Substitutions in a minibinder against adipocyte plasma membrane-associated protein

The target was adipocyte plasma membrane-associated protein.

Target sequence: MTRDGRKIYFTDSSSKWQRKDYCLLIMEASDDGRLLEYDTVTKEVRVLMGGLRFPNGVQISPAEDFVLVAETTMARIRRYYVSGLMKGGEDMFVENMPGFPDNIRLSSSGGYWVAMSAIRTNPGFSMLDFLSEKPWIKRIIFKLLSPETVIKFVPKYSLVVELSDTGSYRRSFHDPNGMVATYISEAHEYNGHLYLGSFRSPFICRLDLKDV

Starting binder: MRRPARYALLIEQEEDEDGNPYVTVRVYLLTDDGELVELEAREYDPPEEFDASLWEFAQRYEAIARALVEEYQ

The predicted pose of the binder on its target:
Amino acid sequence: MTRDGRKIYFTDSSSKWQRKDYCLLIMEASDDGRLLEYDTVTKEVRVLMGGLRFPNGVQISPAEDFVLVAETTMARIRRYYVSGLMKGGEDMFVENMPGFPDNIRLSSSGGYWVAMSAIRTNPGFSMLDFLSEKPWIKRIIFKLLSPETVIKFVPKYSLVVELSDTGSYRRSFHDPNGMVATYISEAHEYNGHLYLGSFRSPFICRLDLKDV
Amino acid sequence: MRRPARYALLIEQEEDEDGNPYVTVRVYLLTDDGELVELEAREYDPPEEFDASLWEFAQRYEAIARALVEEYQ
């Protein structure tokens, strides 16, 4: 939502999967996701971007001149300009990320915290990257195996990165064994602390940024 | 030890007084109270491509971090 409360930016992803089955959503390669704008004054909904693959987190810039959208299965963040000279344009904010971005939140330094509840097996072969071009194989796997079985093959490594206002990496928080905050989906900075939340954990992990 | 240590890493690229980049790696232990306590911080020369090295950096220090946490416990 913009500061004046007029514009709301959101996504519609594939309706095929429930969000509780997050691992299955990561493996789906649907390209019918959209970035949308709701004008609370005119009550109009506009499509800003189409053809997104698993659009997830959305974050407006501090200056409200662009909106970022996480394209989870593509391991990248897209940008759409909503004001200024670049209005209506789009570009790539960051690509080839080390994990699959979930939520995007503002950092106190003018950048962005990006939670990645699943990592890519870098270097080497990534099963998720391979299957992204073969959705029929993914559909067969999901028909034969339960979600609980499929998740056993997903690494438990959790990763959160802080990006600068231009998309450069500043900081990264690593949970290599998934023992601190398994499957981190959100990182929220408040009053010198970083709060880490997960779609599979009932508690929130806290990191004191003031000590760093 | 019967269970893996509950640890995490915070990796940050910084600049020294002359503007030369360096990387700080901080090792944290998760306490039973749910707080992250810093055990150690080390400074390193930055890799040429930080995002490409992010995974390798973390993997290299996973065993070191585990050993540090075990020594601390």

All structures and effects described here are predictions from a structural model and have not been verified by measurement.

The first step was D51N, in the binder's helix, where the aspartate rested against target Y169. Predicted binding was much weaker, and the model could not place the variant reliably. Asparagine keeps the size but removes the charge, which the lone Y169 contact did not explain as a cause.

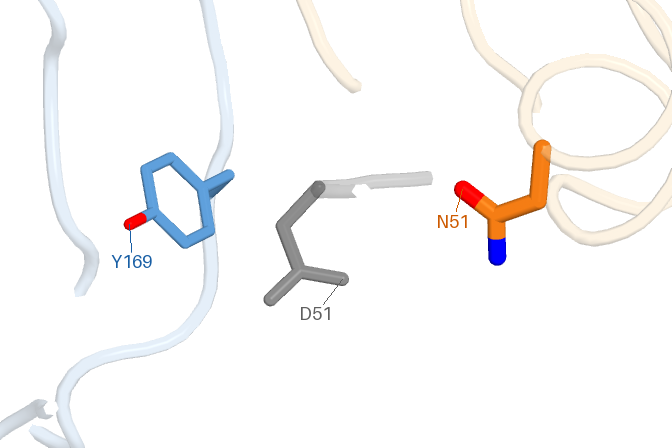
D51N near target Y169, with the variant laid onto the earlier pose, the old side chain gray, the new one orange and target residues blue. Only one of the repeated predictions is pictured each time, with dashes for its possible hydrogen bonds; the text goes by what most predictions agree on, which may be fewer bonds.

Step 2 made L10F in the binder's first strand, where leucine touched target F173 and L207. The predicted effect was strongly negative, with no dependable binding arrangement. This version of the interface may not have accommodated the larger ring.

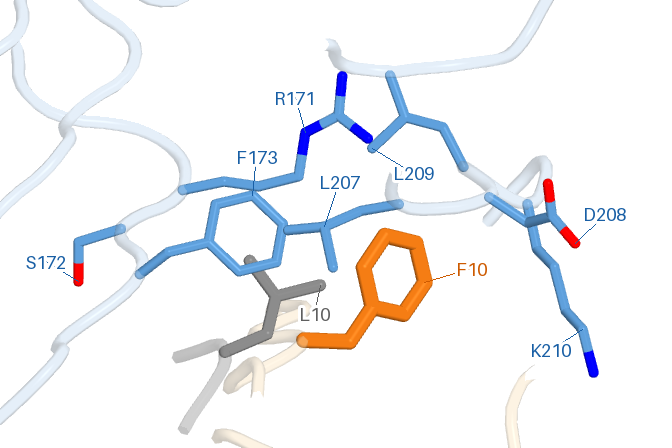
L10F with target R171, S172, F173, L207 and L209.

Step 3, Y7M, replaced a first-strand tyrosine that lay against target P176 and hydrogen-bonded to N177. By the model, the variant was far less likely to bind, and its placement was uncertain. Methionine lacks both the ring and the hydroxyl, and either loss could have mattered.

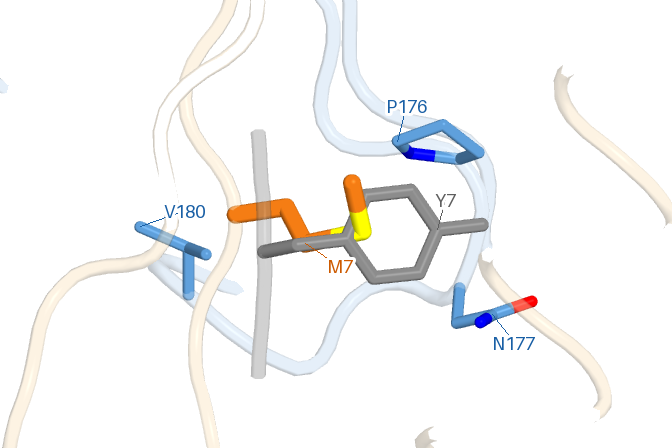
Y7M laid onto the earlier pose, with target P176, N177 and V180.

Step 4 tested L54F at a helix position touching target P98, S172 and H174. Predicted affinity was essentially unchanged, so the starting binder remained the working design. The ring also reached target L159 and V161, but a salt bridge from binder E35 to target R206 disappeared, possibly offsetting the gain.

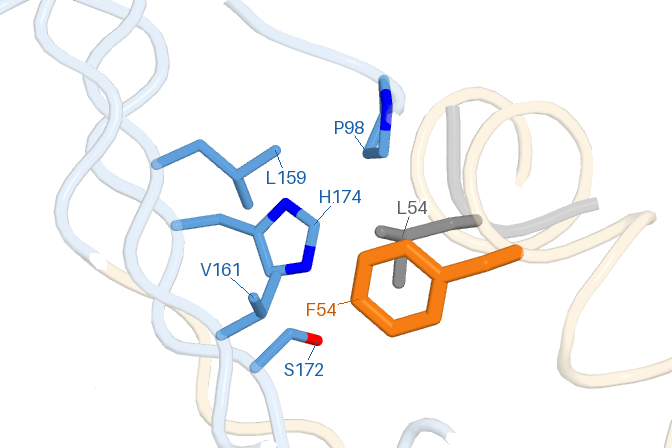
L54F among target P98, L159, V161, S172 and H174.

Step 5 introduced Q13Y into the first strand, where glutamine formed a backbone hydrogen bond with target R170. Predicted affinity increased, and the variant became the working design. Tyrosine kept that bond and added contact with target Y169, while binder I11 gained a backbone hydrogen bond to Y169 and binder E12 a salt bridge to target R171. The ring probably helped seat this end of the strand.

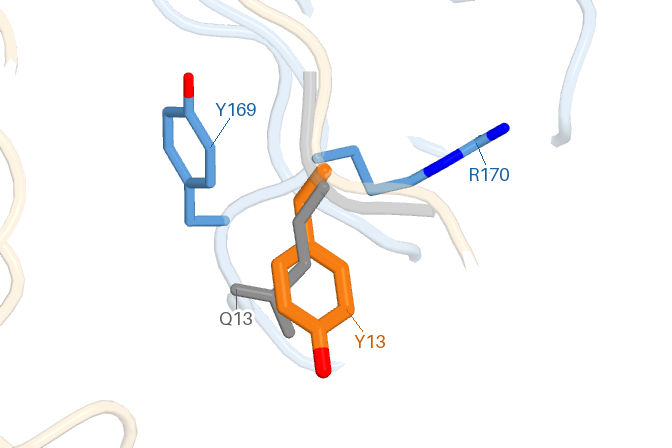
Q13Y beside target Y169 and R170.

Step 6 applied L10F to this design, whose leucine still touched target F173 and L207. Predicted binding was about the same, and the substitution was not kept. Phenylalanine additionally reached target W113, R171, S172 and L209, but the binder shifted and lost the new I11 and E12 bonds. The contrast with step 2 suggested that the ring's value depended on its surroundings.

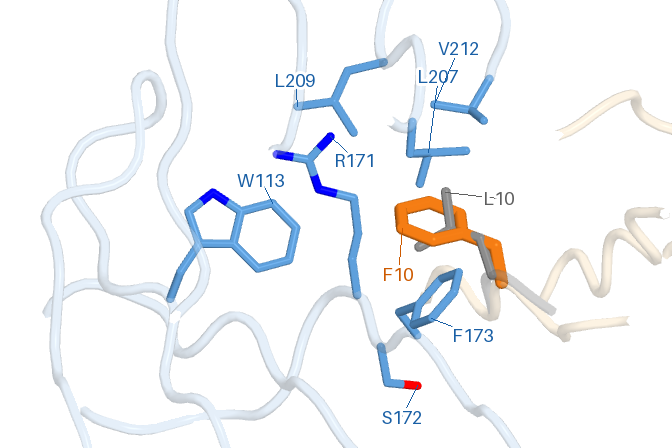
L10F with target W113, R171, F173, L207 and L209.

In step 7, A65Q replaced a helix alanine lying against target H174. Predicted affinity fell sharply. Glutamine hydrogen-bonded to target N177 instead, and binder I11 and Y13 lost their contacts with target Y169. The longer, polar side chain may have disturbed a close fit.

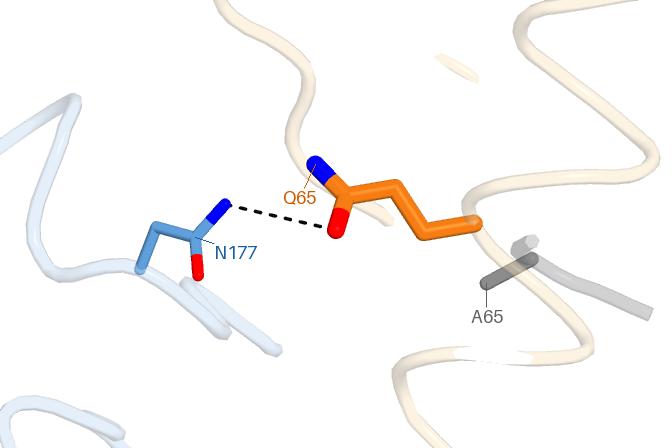
A65Q near target N177, with the old binder laid onto the new pose.

Step 8 was W55Q, at a helix tryptophan spanning target N96, P98 and R120 through P123. The predicted effect was negative. Glutamine only grazed this region and the binder moved, suggesting that these loops needed a broad, largely nonpolar surface to lean on.

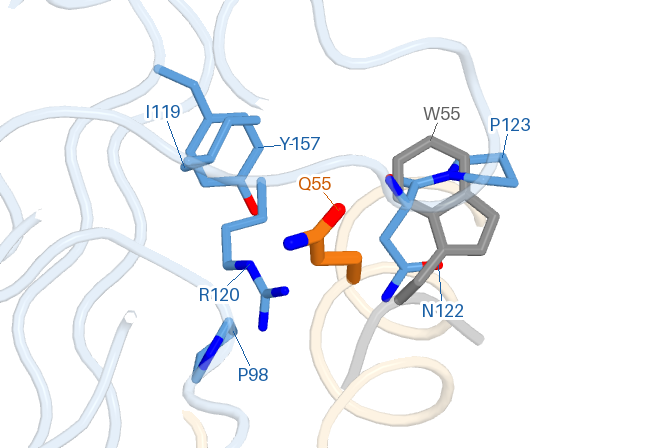
W55Q near target P98, I119, R120, P123 and Y157, with the old binder laid onto the new pose.

Step 9 combined L9F, L10F, E12R and A67E. Binder L9 touched target H174 and P176 and paired with the H174 backbone, L10 touched target F173 and L207, E12 formed a salt bridge with target R171, and A67 had no lasting contact. Predicted binding was stronger, and all four entered the working design.

In a shifted arrangement, F9 kept the leucine's contacts, while F10 also reached target W113, R171, S172, L209 and V212. R12 lay along target R171 and hydrogen-bonded to the V212 backbone, and E67 stayed off the interface. Closer engagement of the target's C-terminal end may have helped, although this step could not assign credit to any one substitution.

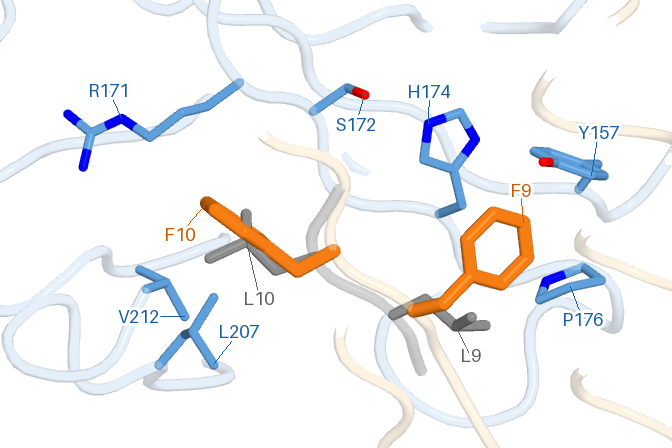
L9F and L10F with target R171, H174, P176, L207 and V212.

Step 10 combined A5G, Y7R, F10W and L36A. Binder A5 had brushed target N177, Y7 touched P176, F10 covered the patch around F173, and L36 grazed V180 and C205 through L207. The variant was much less likely to bind, by the model. W10 reached the same residues as F10, but G5 and R7 made only light contact and A36 made no steady contact. The binder shifted, and its R12 came close to the like-charged target R171. Lost packing and repulsion were both plausible contributors.

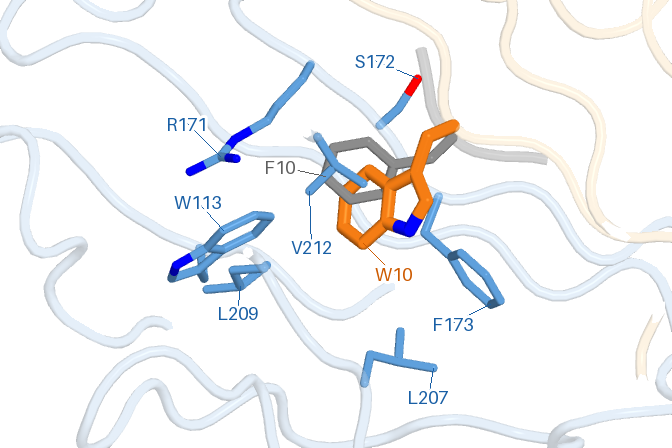
F10W with target W113, R171, F173, L207 and V212.

Step 11 made L54F, with the leucine now touching only target Y169. Predicted affinity increased, and the substitution joined the working design. The ring contacted target P98, V161, Y169 and S172, and binder L36 gained contact with target F173. Unlike in step 4, leucine had been making little contact, so the ring probably had more space to fill.

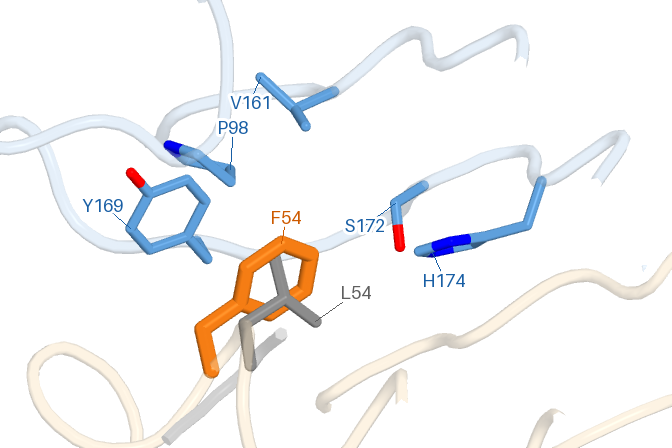
L54F among target P98, V161, Y169, S172 and H174.

Step 12, E56D, shortened a helix glutamate with no persistent target contact. Predicted binding weakened greatly. Aspartate brushed target N122, and binder D51 lost its hydrogen bonds to target S168 and Y169. Aspartate is less favorable in helices, which may have mattered, but its own contacts did not explain the result.

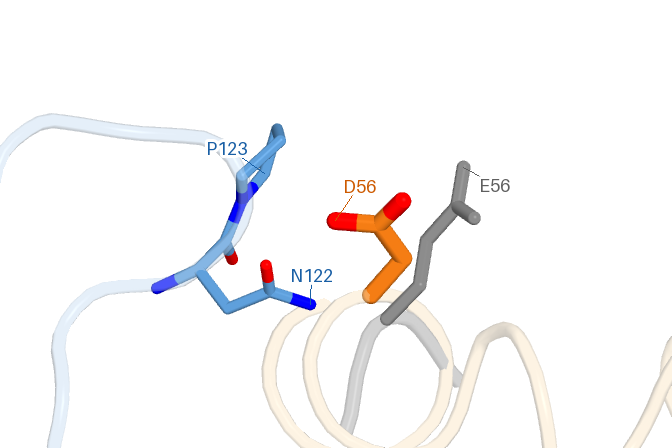
E56D near target N122 and P123.

Step 13 made F9A, where the ring lay against target H174 and P176 and the backbone paired with H174. The predicted effect was strongly negative, and the model settled on no reliable arrangement. Alanine can form the same backbone bond, so the missing nonpolar bulk was the likely cause.

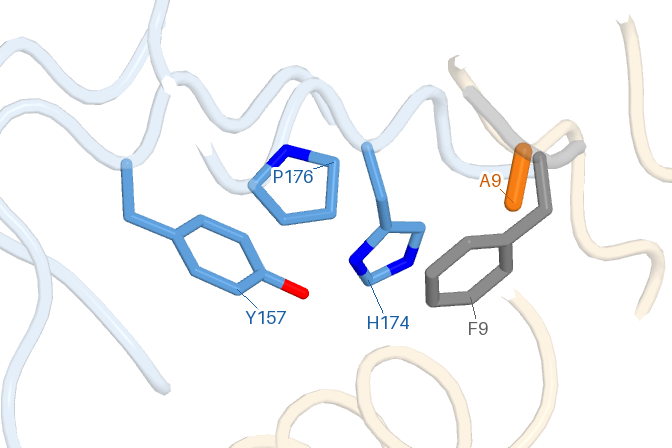
F9A with target Y157, H174 and P176.

Step 14 was the reversion F10L, at a ring then touching target R171, S172, F173 and V212. Predicted affinity decreased. Leucine kept all but the S172 contact, and binder D51 lost its bonds to target S168 and Y169. Phenylalanine apparently suited the arrangement reached by this stage, despite bringing no benefit in steps 2 and 6.

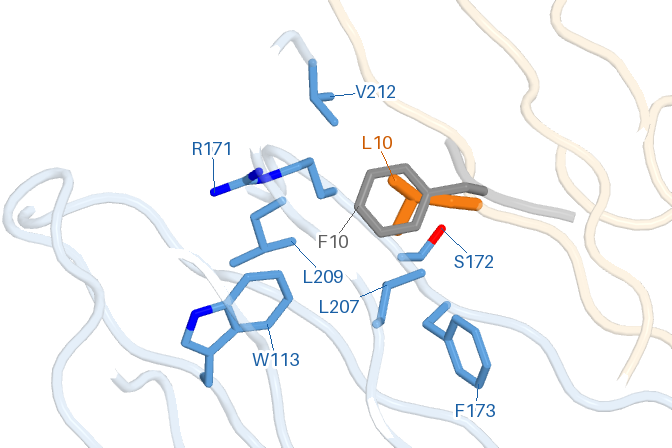
F10L with target R171, S172, F173, L207 and V212.

In step 15, D51W replaced the aspartate, which hydrogen-bonded to target S168 and the Y169 backbone. By the model, the variant was less likely to bind. Tryptophan touched target V94, P98, V161, L163 and Y169 but gave up those bonds, and binder F54 lost contact with V161. Together with D51N, this suggested a preference for the carboxylate over either a neutral amide or added bulk.

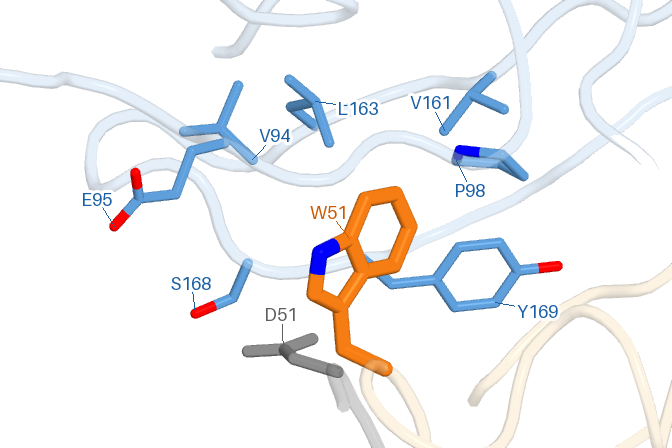
D51W with target V94, P98, V161, L163, S168 and Y169.

Step 16 combined F9I, Y13E, Y28F and L30V. Binder F9 had touched target H174 and P176, and Y13 target R170. In the second strand, Y28 grazed target D211 and V212, and L30 touched target M179 and V180. Predicted binding was far weaker. The binder shifted, I9 and E13 retained only their backbone bonds, F28 brushed just V212, and V30 lost M179. Reduced packing at several sites was a likely reason, though none was tested separately.

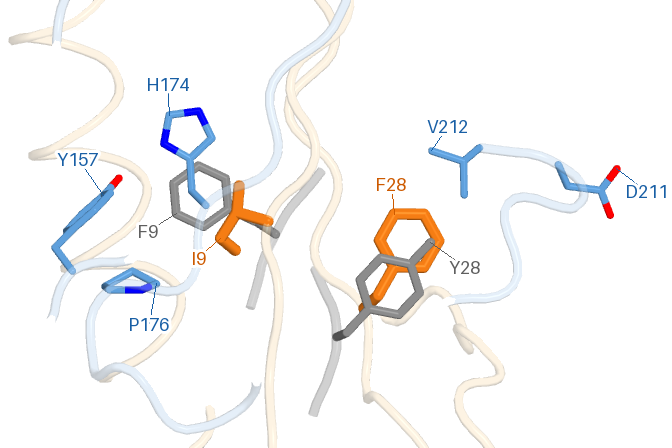
F9I and Y28F with target H174, P176, D211 and V212.

Step 17 tested Q59H at a helix glutamine in light contact with target Y157. The predicted effect was negative. Histidine lay against target P123, and binder F10 and W55 each gained a contact, so the contacts offered no clear explanation.

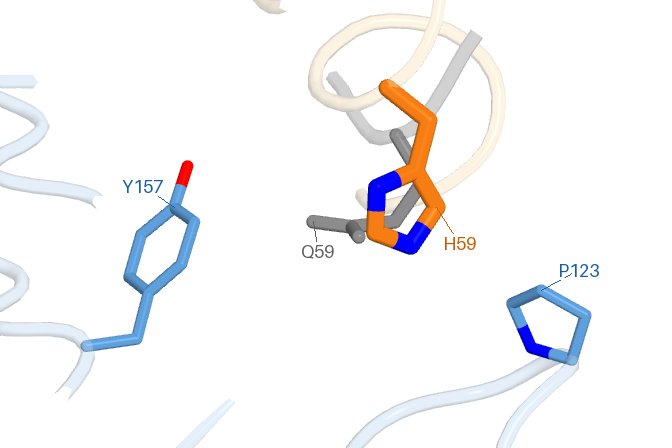
Q59H near target P123 and Y157.

The best design was the one from step 11, carrying L9F, L10F, E12R, Q13Y, L54F and A67E. Its modelled interface was confident, and its predicted binding was much stronger than that of the starting binder.

Final binder: MRRPARYAFFIRYEEDEDGNPYVTVRVYLLTDDGELVELEAREYDPPEEFDASFWEFAQRYEAIARELVEEYQ

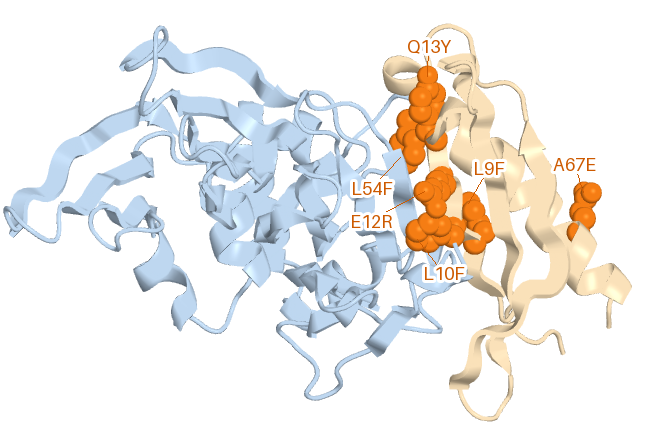
The final complex, with the target pale blue, the binder pale orange and side chains that differ from the start as orange spheres.

The predictions favored a binder strand whose residues 9, 11 and 13 paired through their backbones with target H174, S172 and R170. Along it, they favored tyrosine at 7 against target P176, a bulky nonpolar residue at 9 over H174 and P176, and tyrosine at 13 near Y169 and R170. On the binder's helix, they favored aspartate at 51 for target S168 and Y169, tryptophan at 55 against target P98, I119 and Y157, and a small residue at 65.

Phenylalanines at binder 10, by target F173 and V212, and at 54, by target P98 and V161, were favored only after other positions had changed. The model disfavored trimming the large side chains at 7, 9 and 55, removing the charge at 51, and making even the modest changes E56D and Q59H at the edge of the interface.